# Editing a nanobody against primosomal replication protein N

The target was primosomal replication protein N: MDLLATLTQQLAELKRRAQQIDRQQHSGKPQHWFDSALFSCRSAELSDYVAEAQRNLAHLQQNRLTTTAQQRLVRHLSEQTAALTRAFRNVDTRQKTTSKAKVKALVQRVSASSQQLYQQLSEVQQFERRLLDMIALASRDNSAEAVARTLALHARLGRCRRALSDLELQIQQLEQRGA

The starting nanobody, numbered sequentially along the chain, was: QVQLVETGGGLVQPGGSLRLSCTASGFVFYLYSMRWVRQAPGKGLEWLSGIDSDGGTTTYADSVKGRFTISRDNAKNTLYLQMNSLQPDDTAVYFCAAQPDLGFIGEIPFSEIQYWGQGTQVTVSS

Computed backbone of the complex, before any changes:
Amino acid sequence: MDLLATLTQQLAELKRRAQQIDRQQHSGKPQHWFDSALFSCRSAELSDYVAEAQRNLAHLQQNRLTTTAQQRLVRHLSEQTAALTRAFRNVDTRQKTTSKAKVKALVQRVSASSQQLYQQLSEVQQFERRLLDMIALASRDNSAEAVARTLALHARLGRCRRALSDLELQIQQLEQRGA
Amino acid sequence: QVQLVETGGGLVQPGGSLRLSCTASGFVFYLYSMRWVRQAPGKGLEWLSGIDSDGGTTTYADSVKGRFTISRDNAKNTLYLQMNSLQPDDTAVYFCAAQPDLGFIGEIPFSEIQYWGQGTQVTVSS
Repeated sequence: MDLLATLTQQLAELKRRAQQIDRQQHSGKPQHWFDSALFSCRSAELSDYVAEAQRNLAHLQQNRLTTTAQQRLVRHLSEQTAALTRAFRNVDTRQKTTSKAKVKALVQRVSASSQQLYQQLSEVQQFERRLLDMIALASRDNSAEAVARTLALHARLGRCRRALSDLELQIQQLEQRGA
Repeated sequence: QVQLVETGGGLVQPGGSLRLSCTASGFVFYLYSMRWVRQAPGKGLEWLSGIDSDGGTTTYADSVKGRFTISRDNAKNTLYLQMNSLQPDDTAVYFCAAQPDLGFIGEIPFSEIQYWGQGTQVTVSS
């Protein structure tokens, strides 16, 4: 099975998206996206942070680590990947951040198609929470099977967060067109 | 509104083949594991096959293993079931079913399935 290959593809996609965001914010200020305990690099470029995660994945792929070291690296990589995914969502939604109360009010005023998009958003948010809970539980086990499962769960979390960003953009576009 | 619409059913002779399609709308298809389930006349539901959200992992009930192949195309929001070497006992209504992908793609209690299709009839007869 190619769980490591799946993570390689996910990090490559995160790298491509980070580069796109970096271009759009080329003249922007450096941001404090990440704790120094989580990433050792400090950069205004999100792509540099993805590169650090890719190096950590490469170390895991070399399979030269003890079980304990593998567990630590998987947990660290899992936290890095989750933080990168959140950062991409935060940048994507920064112009149109919507609170829970604001979302409820908008559903009451908008068309049936907008209501369907908000329903999908809520379902994917619930799915995100379930994935985070499963990752937390799985990362307590240092077996090779648990490490592989944790990596696979993070791959699913990445797709989930991309879907959240896409739904938020679709809602923004629909509301601007109908306003 | 969520829709799962099966097509491709029909009448086929024993030994024949059919390809079923299930087209999805109203939910984020690439986040869902998908399953095929059938119901023969006068019988209960029978789980046949499952596939994870990216298509990398599949599983099959023993009754169809080797004859049926599940696949998906996330760009088209479509799930497929290729059915070969069909026999009269395969006569049933075939349903696609969707559940958020948490890693398990085998049989689950049918009451836990989040979305169901309308079904398509497959009849295997001389």

All structures and changes in binding described here were predicted by computation, and none was measured.

Step 1. In the Gln99Thr, Pro100Glu and Phe104Asp variant, predicted recognition of the target was about equal to that of the starting design, which remained the baseline. In the binder's CDR3 loop, Glu100 rested against target Phe127 as proline had and added a salt bridge to target Arg130. Binder Tyr115, however, lost its hydrogen bond to target Glu123, which may have offset that gain. Binder positions 99 and 104 made no lasting contact before or after.

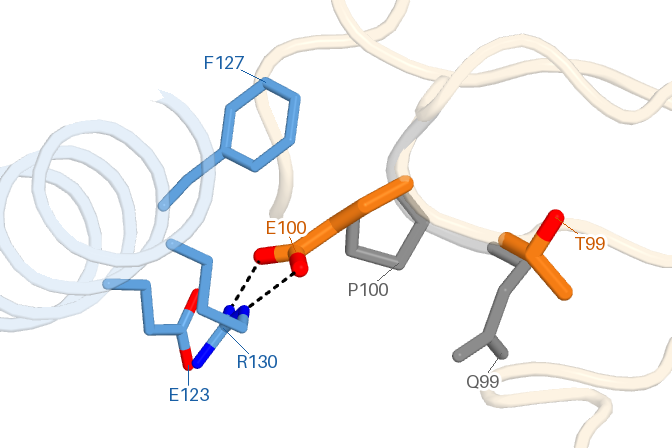
Pro100Glu and Gln99Thr near target Glu123, Phe127 and Arg130, with old side chains in gray, new ones in orange and target residues in blue. The close-ups each come from a single predicted structure, whose polar contacts are dashed; the discussion ignores those that don't recur across predictions.

Step 2. If I had to sum up the predicted effect of Pro100Tyr, Leu102Tyr and Pro109Asn in a word, it would be better. In CDR3, Tyr100 kept the contact with target Phe127, while Tyr102 lay against target Phe127, Arg130 and Met134, giving up leucine's contact with Leu131. Binder Asp101 gained a backbone hydrogen bond to target Arg156, and position 109 stayed out of contact. Aromatic rings may suit the surface around Phe127, and removing prolines may have let the loop settle. All three edits entered the baseline.

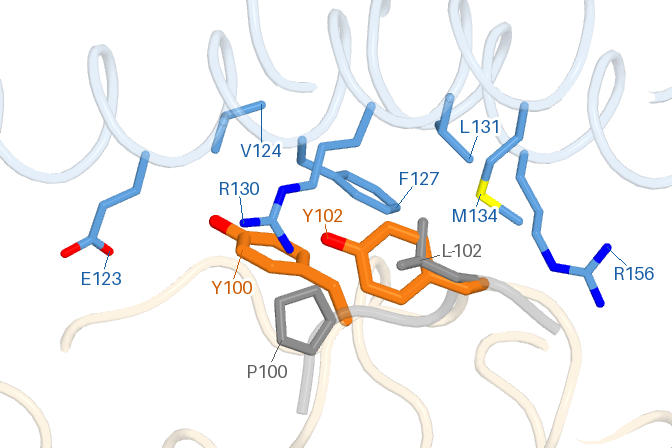
Leu102Tyr and Pro100Tyr with target Glu123, Phe127, Arg130, Leu131 and Met134.

Step 3. Here Tyr102Leu, Ile105Tyr and Ser111Gly were examined, and predicted binding was diminished. Binder Leu102 regained target Leu131 but left Arg130, while CDR3 positions 105 and 111 never steadily engaged the target. Binder Tyr100 gained a hydrogen bond to the backbone of target Glu123, and binder Gly26 lost its backbone bond to target Gln120. Tyrosine's broad ring may cover this patch better than leucine does. The baseline stood.

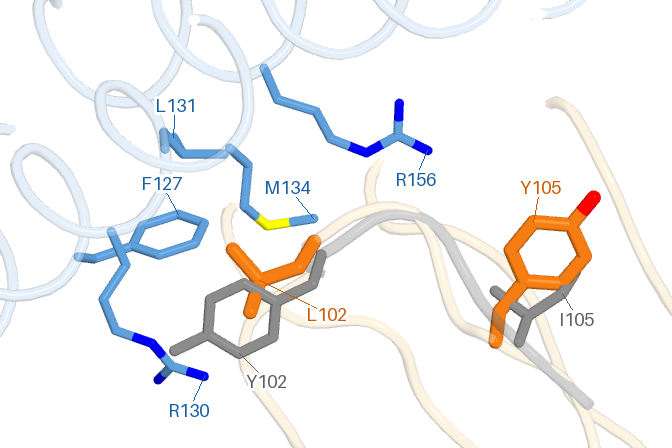
Tyr102Leu and Ile105Tyr near target Phe127, Arg130, Leu131 and Met134, with the old binder laid onto the new pose.

Step 4. In terms of predicted binding, Tyr32Phe, Asp54Glu and Tyr115His were an improvement over the baseline. In CDR2, Glu54 kept the salt bridge to target Arg159 and now also packed against it, plausibly because glutamate reaches one carbon farther. In CDR1, Phe32 lost tyrosine's faint contact with target Glu123, and in CDR3, His115 lost the hydrogen bond to that same residue. The closer fit at Arg159 may have outweighed those losses. All three edits were carried forward.

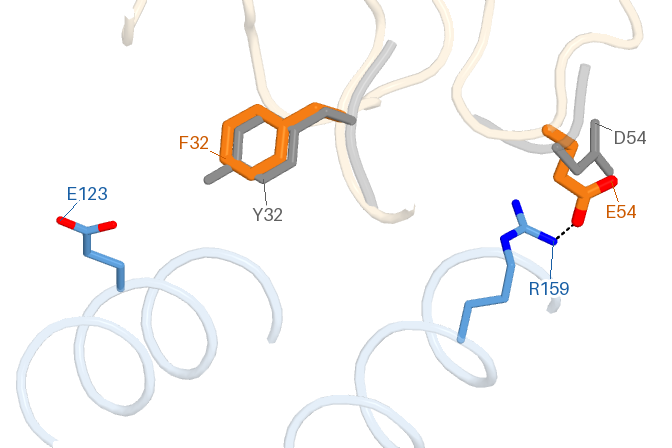
Asp54Glu and Tyr32Phe with target Glu123 and Arg159.

Step 5. So, the Tyr100Ile and Tyr102Gly variant versus the baseline: the variant was predicted to bind far more weakly and was dropped. Binder Ile100 kept target Phe127 but lost the packing that tyrosine by then made with Glu123. Binder Gly102, having no side chain, only grazed the target. The pose shifted and binder Leu31 left Phe127, although binder His115 gained a hydrogen bond to Glu123. Removing both rings probably hollowed out the interface.

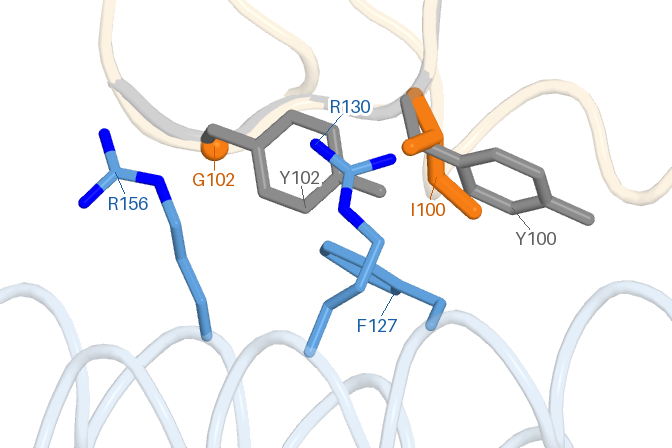
Tyr102Gly and Tyr100Ile near target Phe127, Arg130 and Arg156, with the old binder laid onto the new pose.

Step 6. Tyr30Trp, Glu54Gln and Asp101Trp were predicted, relative to the baseline, to be highly detrimental to binding and were discarded. The variant could not be placed reliably on the target, so its contacts are unknown. Previously, binder Tyr30 had packed against target Ala163 and hydrogen-bonded to its backbone, while binder Glu54 and Asp101 had formed salt bridges with target Arg159 and Arg156, respectively. Losing both negative charges while adding bulky rings was a plausible cause.

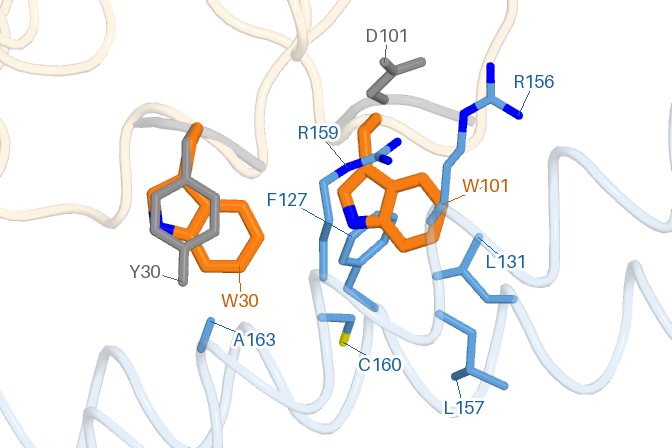
Asp101Trp and Tyr30Trp near target Arg156, Arg159 and Ala163, with the variant laid onto the earlier pose.

Step 7. In the Phe104Asp and His115Tyr variant, predicted recognition of the target was improved over the baseline. Where histidine had made no lasting contact, the restored binder Tyr115 hydrogen-bonded to target Gln120 and Glu123, probably helped by the reach of its hydroxyl. Binder Tyr100 also gained a hydrogen bond to Glu123. Binder position 104 stayed out of contact, so the contacts do not explain any contribution it made. Both edits joined the baseline.

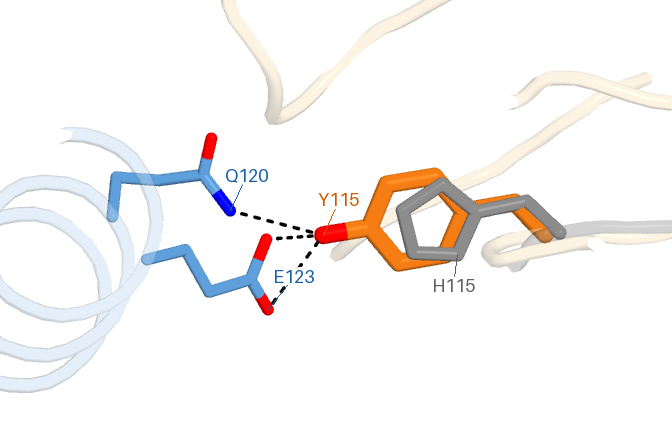
His115Tyr with target Gln120 and Glu123.

Step 8. Summed up in a word, the prediction for Val28Arg, Tyr30Gln and Ser53Asp was worse. In CDR1, Arg28 kept valine's contact with target Leu167 and added hydrogen bonds to target Gln120 and Gln170, while Gln30 lost tyrosine's light contacts. In CDR2, Asp53 formed a salt bridge with target Arg159, which serine had only brushed. Binder Gly26 regained its bond to Gln120, but binder Tyr102 and Tyr115 lost theirs to target Arg130 and Gln120. The new polar contacts may not have repaid those losses and the cost of shedding water. The baseline was kept.

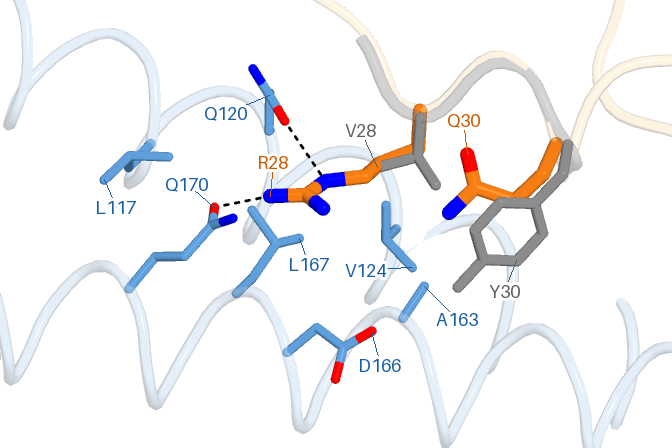
Val28Arg and Tyr30Gln with target Gln120, Ala163, Leu167 and Gln170.

Step 9. Here Tyr100Ala, Tyr102Leu and Gln114Asn were examined. Modelled binding was greatly diminished, leaving the baseline unchanged. Binder Ala100 still touched target Phe127 but lost Glu123, and binder Leu102 traded target Arg130 for Leu131. In CDR3, Asn114 lost a faint contact with Glu123, and Tyr115 lost its bond to target Gln120. New packing by binder Val28, Tyr30 and Phe32 apparently could not replace the missing rings and hydroxyls.

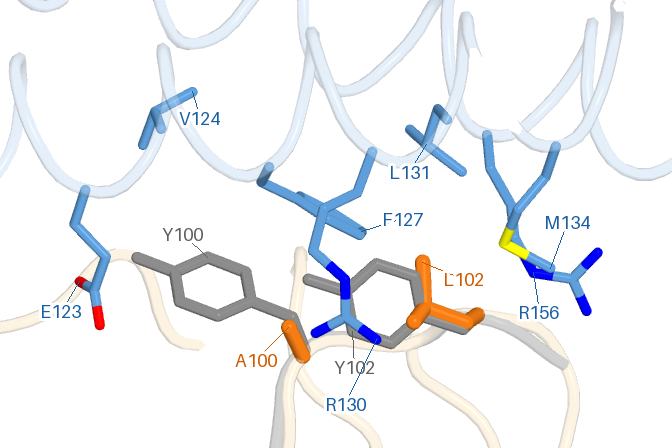
Tyr102Leu and Tyr100Ala with target Glu123, Phe127, Arg130 and Leu131.

Step 10. In terms of computed binding, Tyr30Thr, Asp101Val and Gly103Asn were a large setback from the baseline and were not kept. No trustworthy pose emerged. Binder Tyr30 and Gly103 had only skimmed the target, whereas binder Asp101 had held target Arg156 through a salt bridge and a backbone hydrogen bond. Valine cannot pair with a charge, making it the leading suspect, though replacing a flexible glycine could also have strained CDR3.

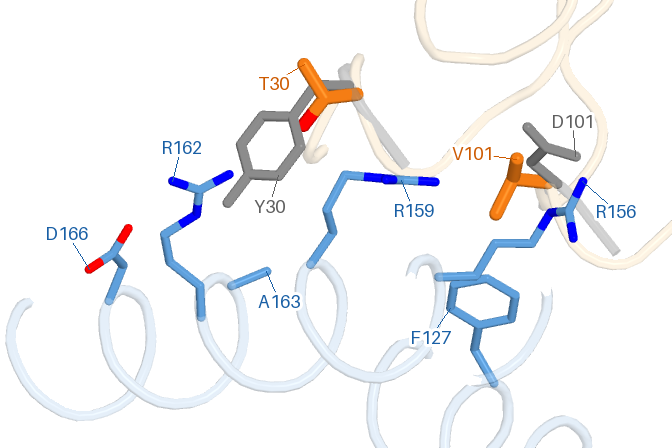
Asp101Val and Tyr30Thr near target Arg156, Arg159 and Ala163, with the variant laid onto the earlier pose.

Step 11. Set against the baseline, the Ser53Glu and Tyr115Leu variant was predicted to bind much more weakly and was dropped. In a shifted pose, binder Glu53 formed a salt bridge with target Arg156 while binder Asp101 lost its own, suggesting competition for that arginine. Binder Leu115 could not make tyrosine's hydrogen bonds to target Gln120 and Glu123, and binder Tyr100 also let go of Glu123. New contacts from binder Gly26 and Tyr30 apparently did not compensate.

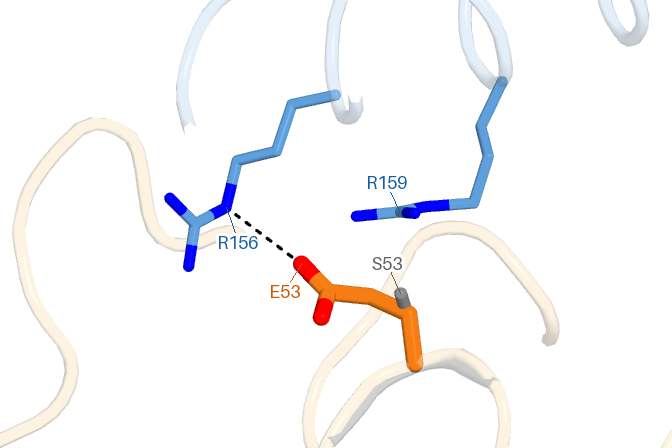
Ser53Glu near target Arg156 and Arg159, with the old binder laid onto the new pose.

Step 12. Tyr100Asn and Gln114His were expected to be detrimental to binding relative to the baseline, which stayed in place. Binder Asn100 still met target Phe127 but neither packed against nor hydrogen-bonded to target Glu123. Binder His114 only grazed Glu123, as glutamine had, and binder Tyr115 lost its bond to target Gln120. Asparagine is polar, but was probably too short to do tyrosine's job.

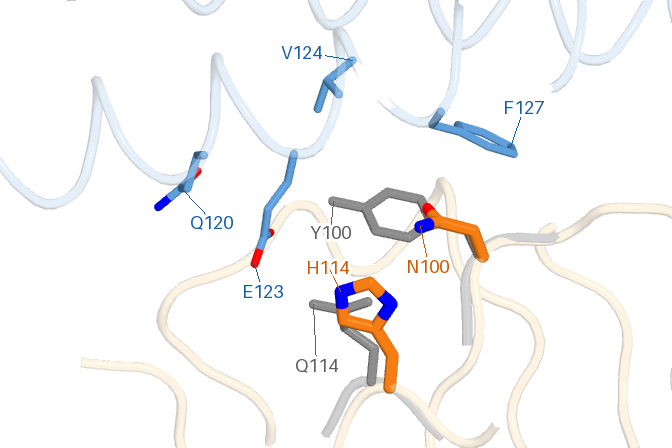
Tyr100Asn and Gln114His with target Gln120, Glu123, Val124 and Phe127.

Step 13. In the Leu31Phe, Tyr100Ala and Gly103Arg variant, predicted recognition was far poorer than in the baseline, and no dependable pose was found. In CDR1, Leu31 had nestled among target Val124, Phe127, Arg159 and Ala163, where phenylalanine may not fit. Binder Ala100 lacked the ring and hydroxyl that had engaged target Glu123, and binder Arg103 may have repelled nearby target Arg156. These possibilities could not be separated, and none of the edits was kept.

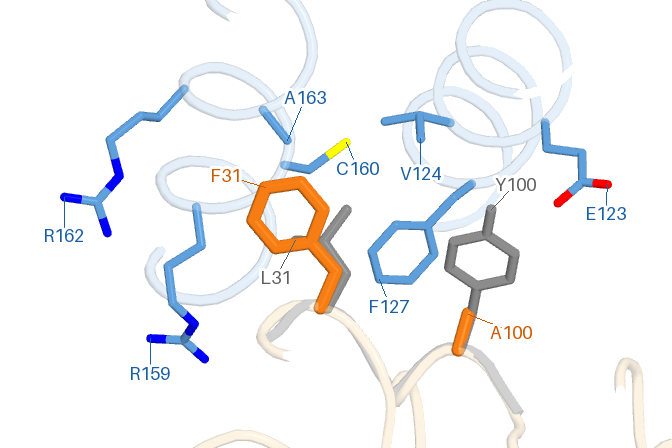
Leu31Phe and Tyr100Ala near target Glu123, Val124, Phe127 and Ala163, with the variant laid onto the earlier pose.

Step 14. If one word had to cover the prediction for Val28Trp, Tyr102Leu and Gln114His, it would be worse. Binder Trp28 spread from target Leu167 onto Gln120 and Ala163, and binder His114 now packed against and hydrogen-bonded to target Glu123. Binder Leu102 kept tyrosine's packing and added target Leu131, but lacked the hydrogen bond to target Arg130. Binder Tyr115 again lost Gln120. The lost bonds may have mattered more than the added contacts, and the baseline held.

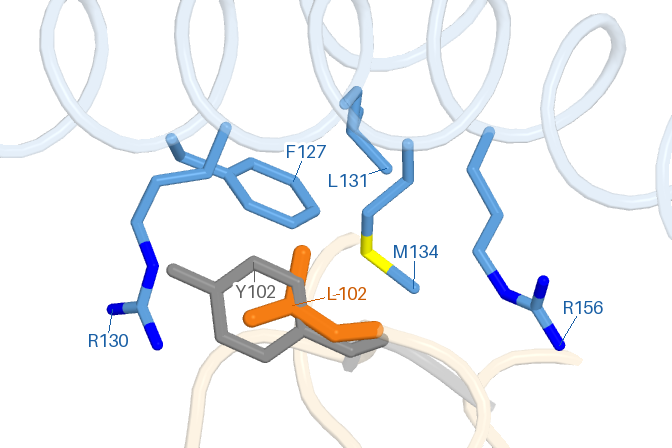
Tyr102Leu with target Phe127, Arg130, Leu131 and Met134.

Step 15. Here Gly26Lys, Phe27Tyr and Asp101Ser were examined, and computed binding was diminished. The two CDR1 positions touched the target faintly at most, before and after. Binder Ser101 offered target Arg156 a hydrogen bond but no salt bridge, suggesting that a neutral polar group only partly replaces the charge. Binder Val28 and Tyr30 gained packing, while binder Tyr115 lost its bond to target Gln120. The baseline was retained.

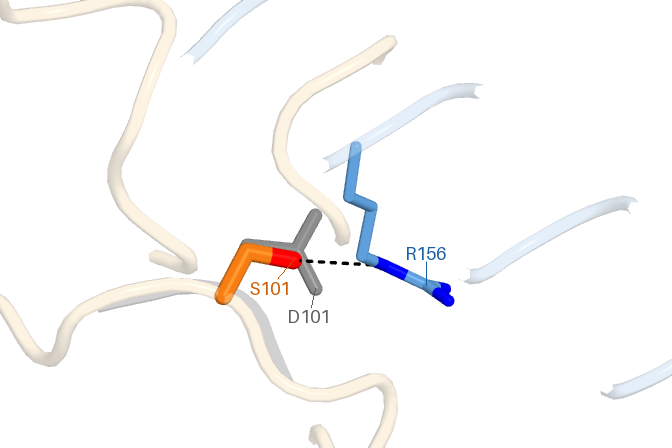
Asp101Ser with target Arg156.

Step 16. In terms of predicted binding, Val28Ala, Tyr100Leu and Tyr102His fell far behind the baseline and were set aside. Binder Ala28 lost target Leu167, and binder Leu100 kept its packing but could not hydrogen-bond to target Glu123. Binder His102 retained target Phe127 and the bond to Arg130 but lost Met134. The pose shifted, and binder Tyr115 lost its bond to target Gln120. Each smaller side chain seemed to do only part of its predecessor's work.

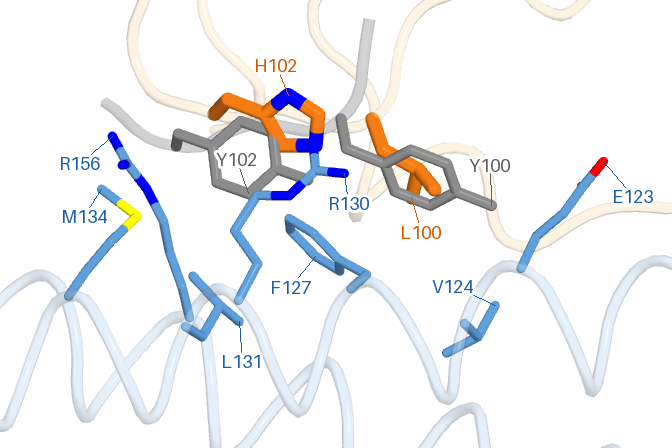
Tyr102His and Tyr100Leu with target Glu123, Phe127, Arg130 and Met134.

The best design came from step 7 and was predicted to bind far better than the start, with a confidently modelled interface. It carried Tyr32Phe, Asp54Glu, Pro100Tyr, Leu102Tyr, Phe104Asp and Pro109Asn, with position 115 back at its original tyrosine.

Its sequence was: QVQLVETGGGLVQPGGSLRLSCTASGFVFYLFSMRWVRQAPGKGLEWLSGIDSEGGTTTYADSVKGRFTISRDNAKNTLYLQMNSLQPDDTAVYFCAAQYDYGDIGEINFSEIQYWGQGTQVTVSS

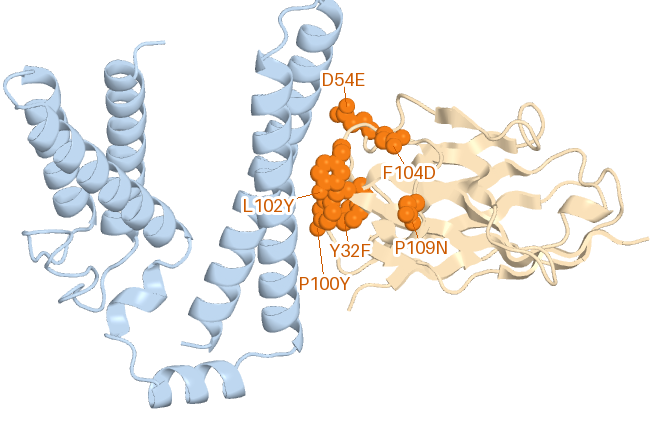
The whole final complex, with the target in pale blue, the binder in pale orange and side chains that differ from the start as orange spheres.

Because edits always came in groups, the preferences at single positions are inferences. The predictions favor tyrosines at binder positions 100 and 102, whose rings pack against target Phe127 and whose hydroxyls can account for the hydrogen bonds to target Glu123 and Arg130. They also favor acidic side chains facing the target's other interface arginines, with binder Asp101 at Arg156 and binder Glu54 at Arg159. Around this core, they favor modest hydrophobic residues at binder Val28 and Leu31, and a tyrosine at 115 reaching target Gln120 and Glu123, although histidine was tolerated there in one improved design.

The predictions argue against shrinking either central tyrosine, removing the charge at binder position 101, or adding another acid at 53, and more tentatively against enlarging binder Leu31 or Gly103. Extra contacts at the edge did not rescue variants that weakened the core. What the predictions favor is a binder that keeps its aromatic packing, hydrogen bonds and salt bridges in place together.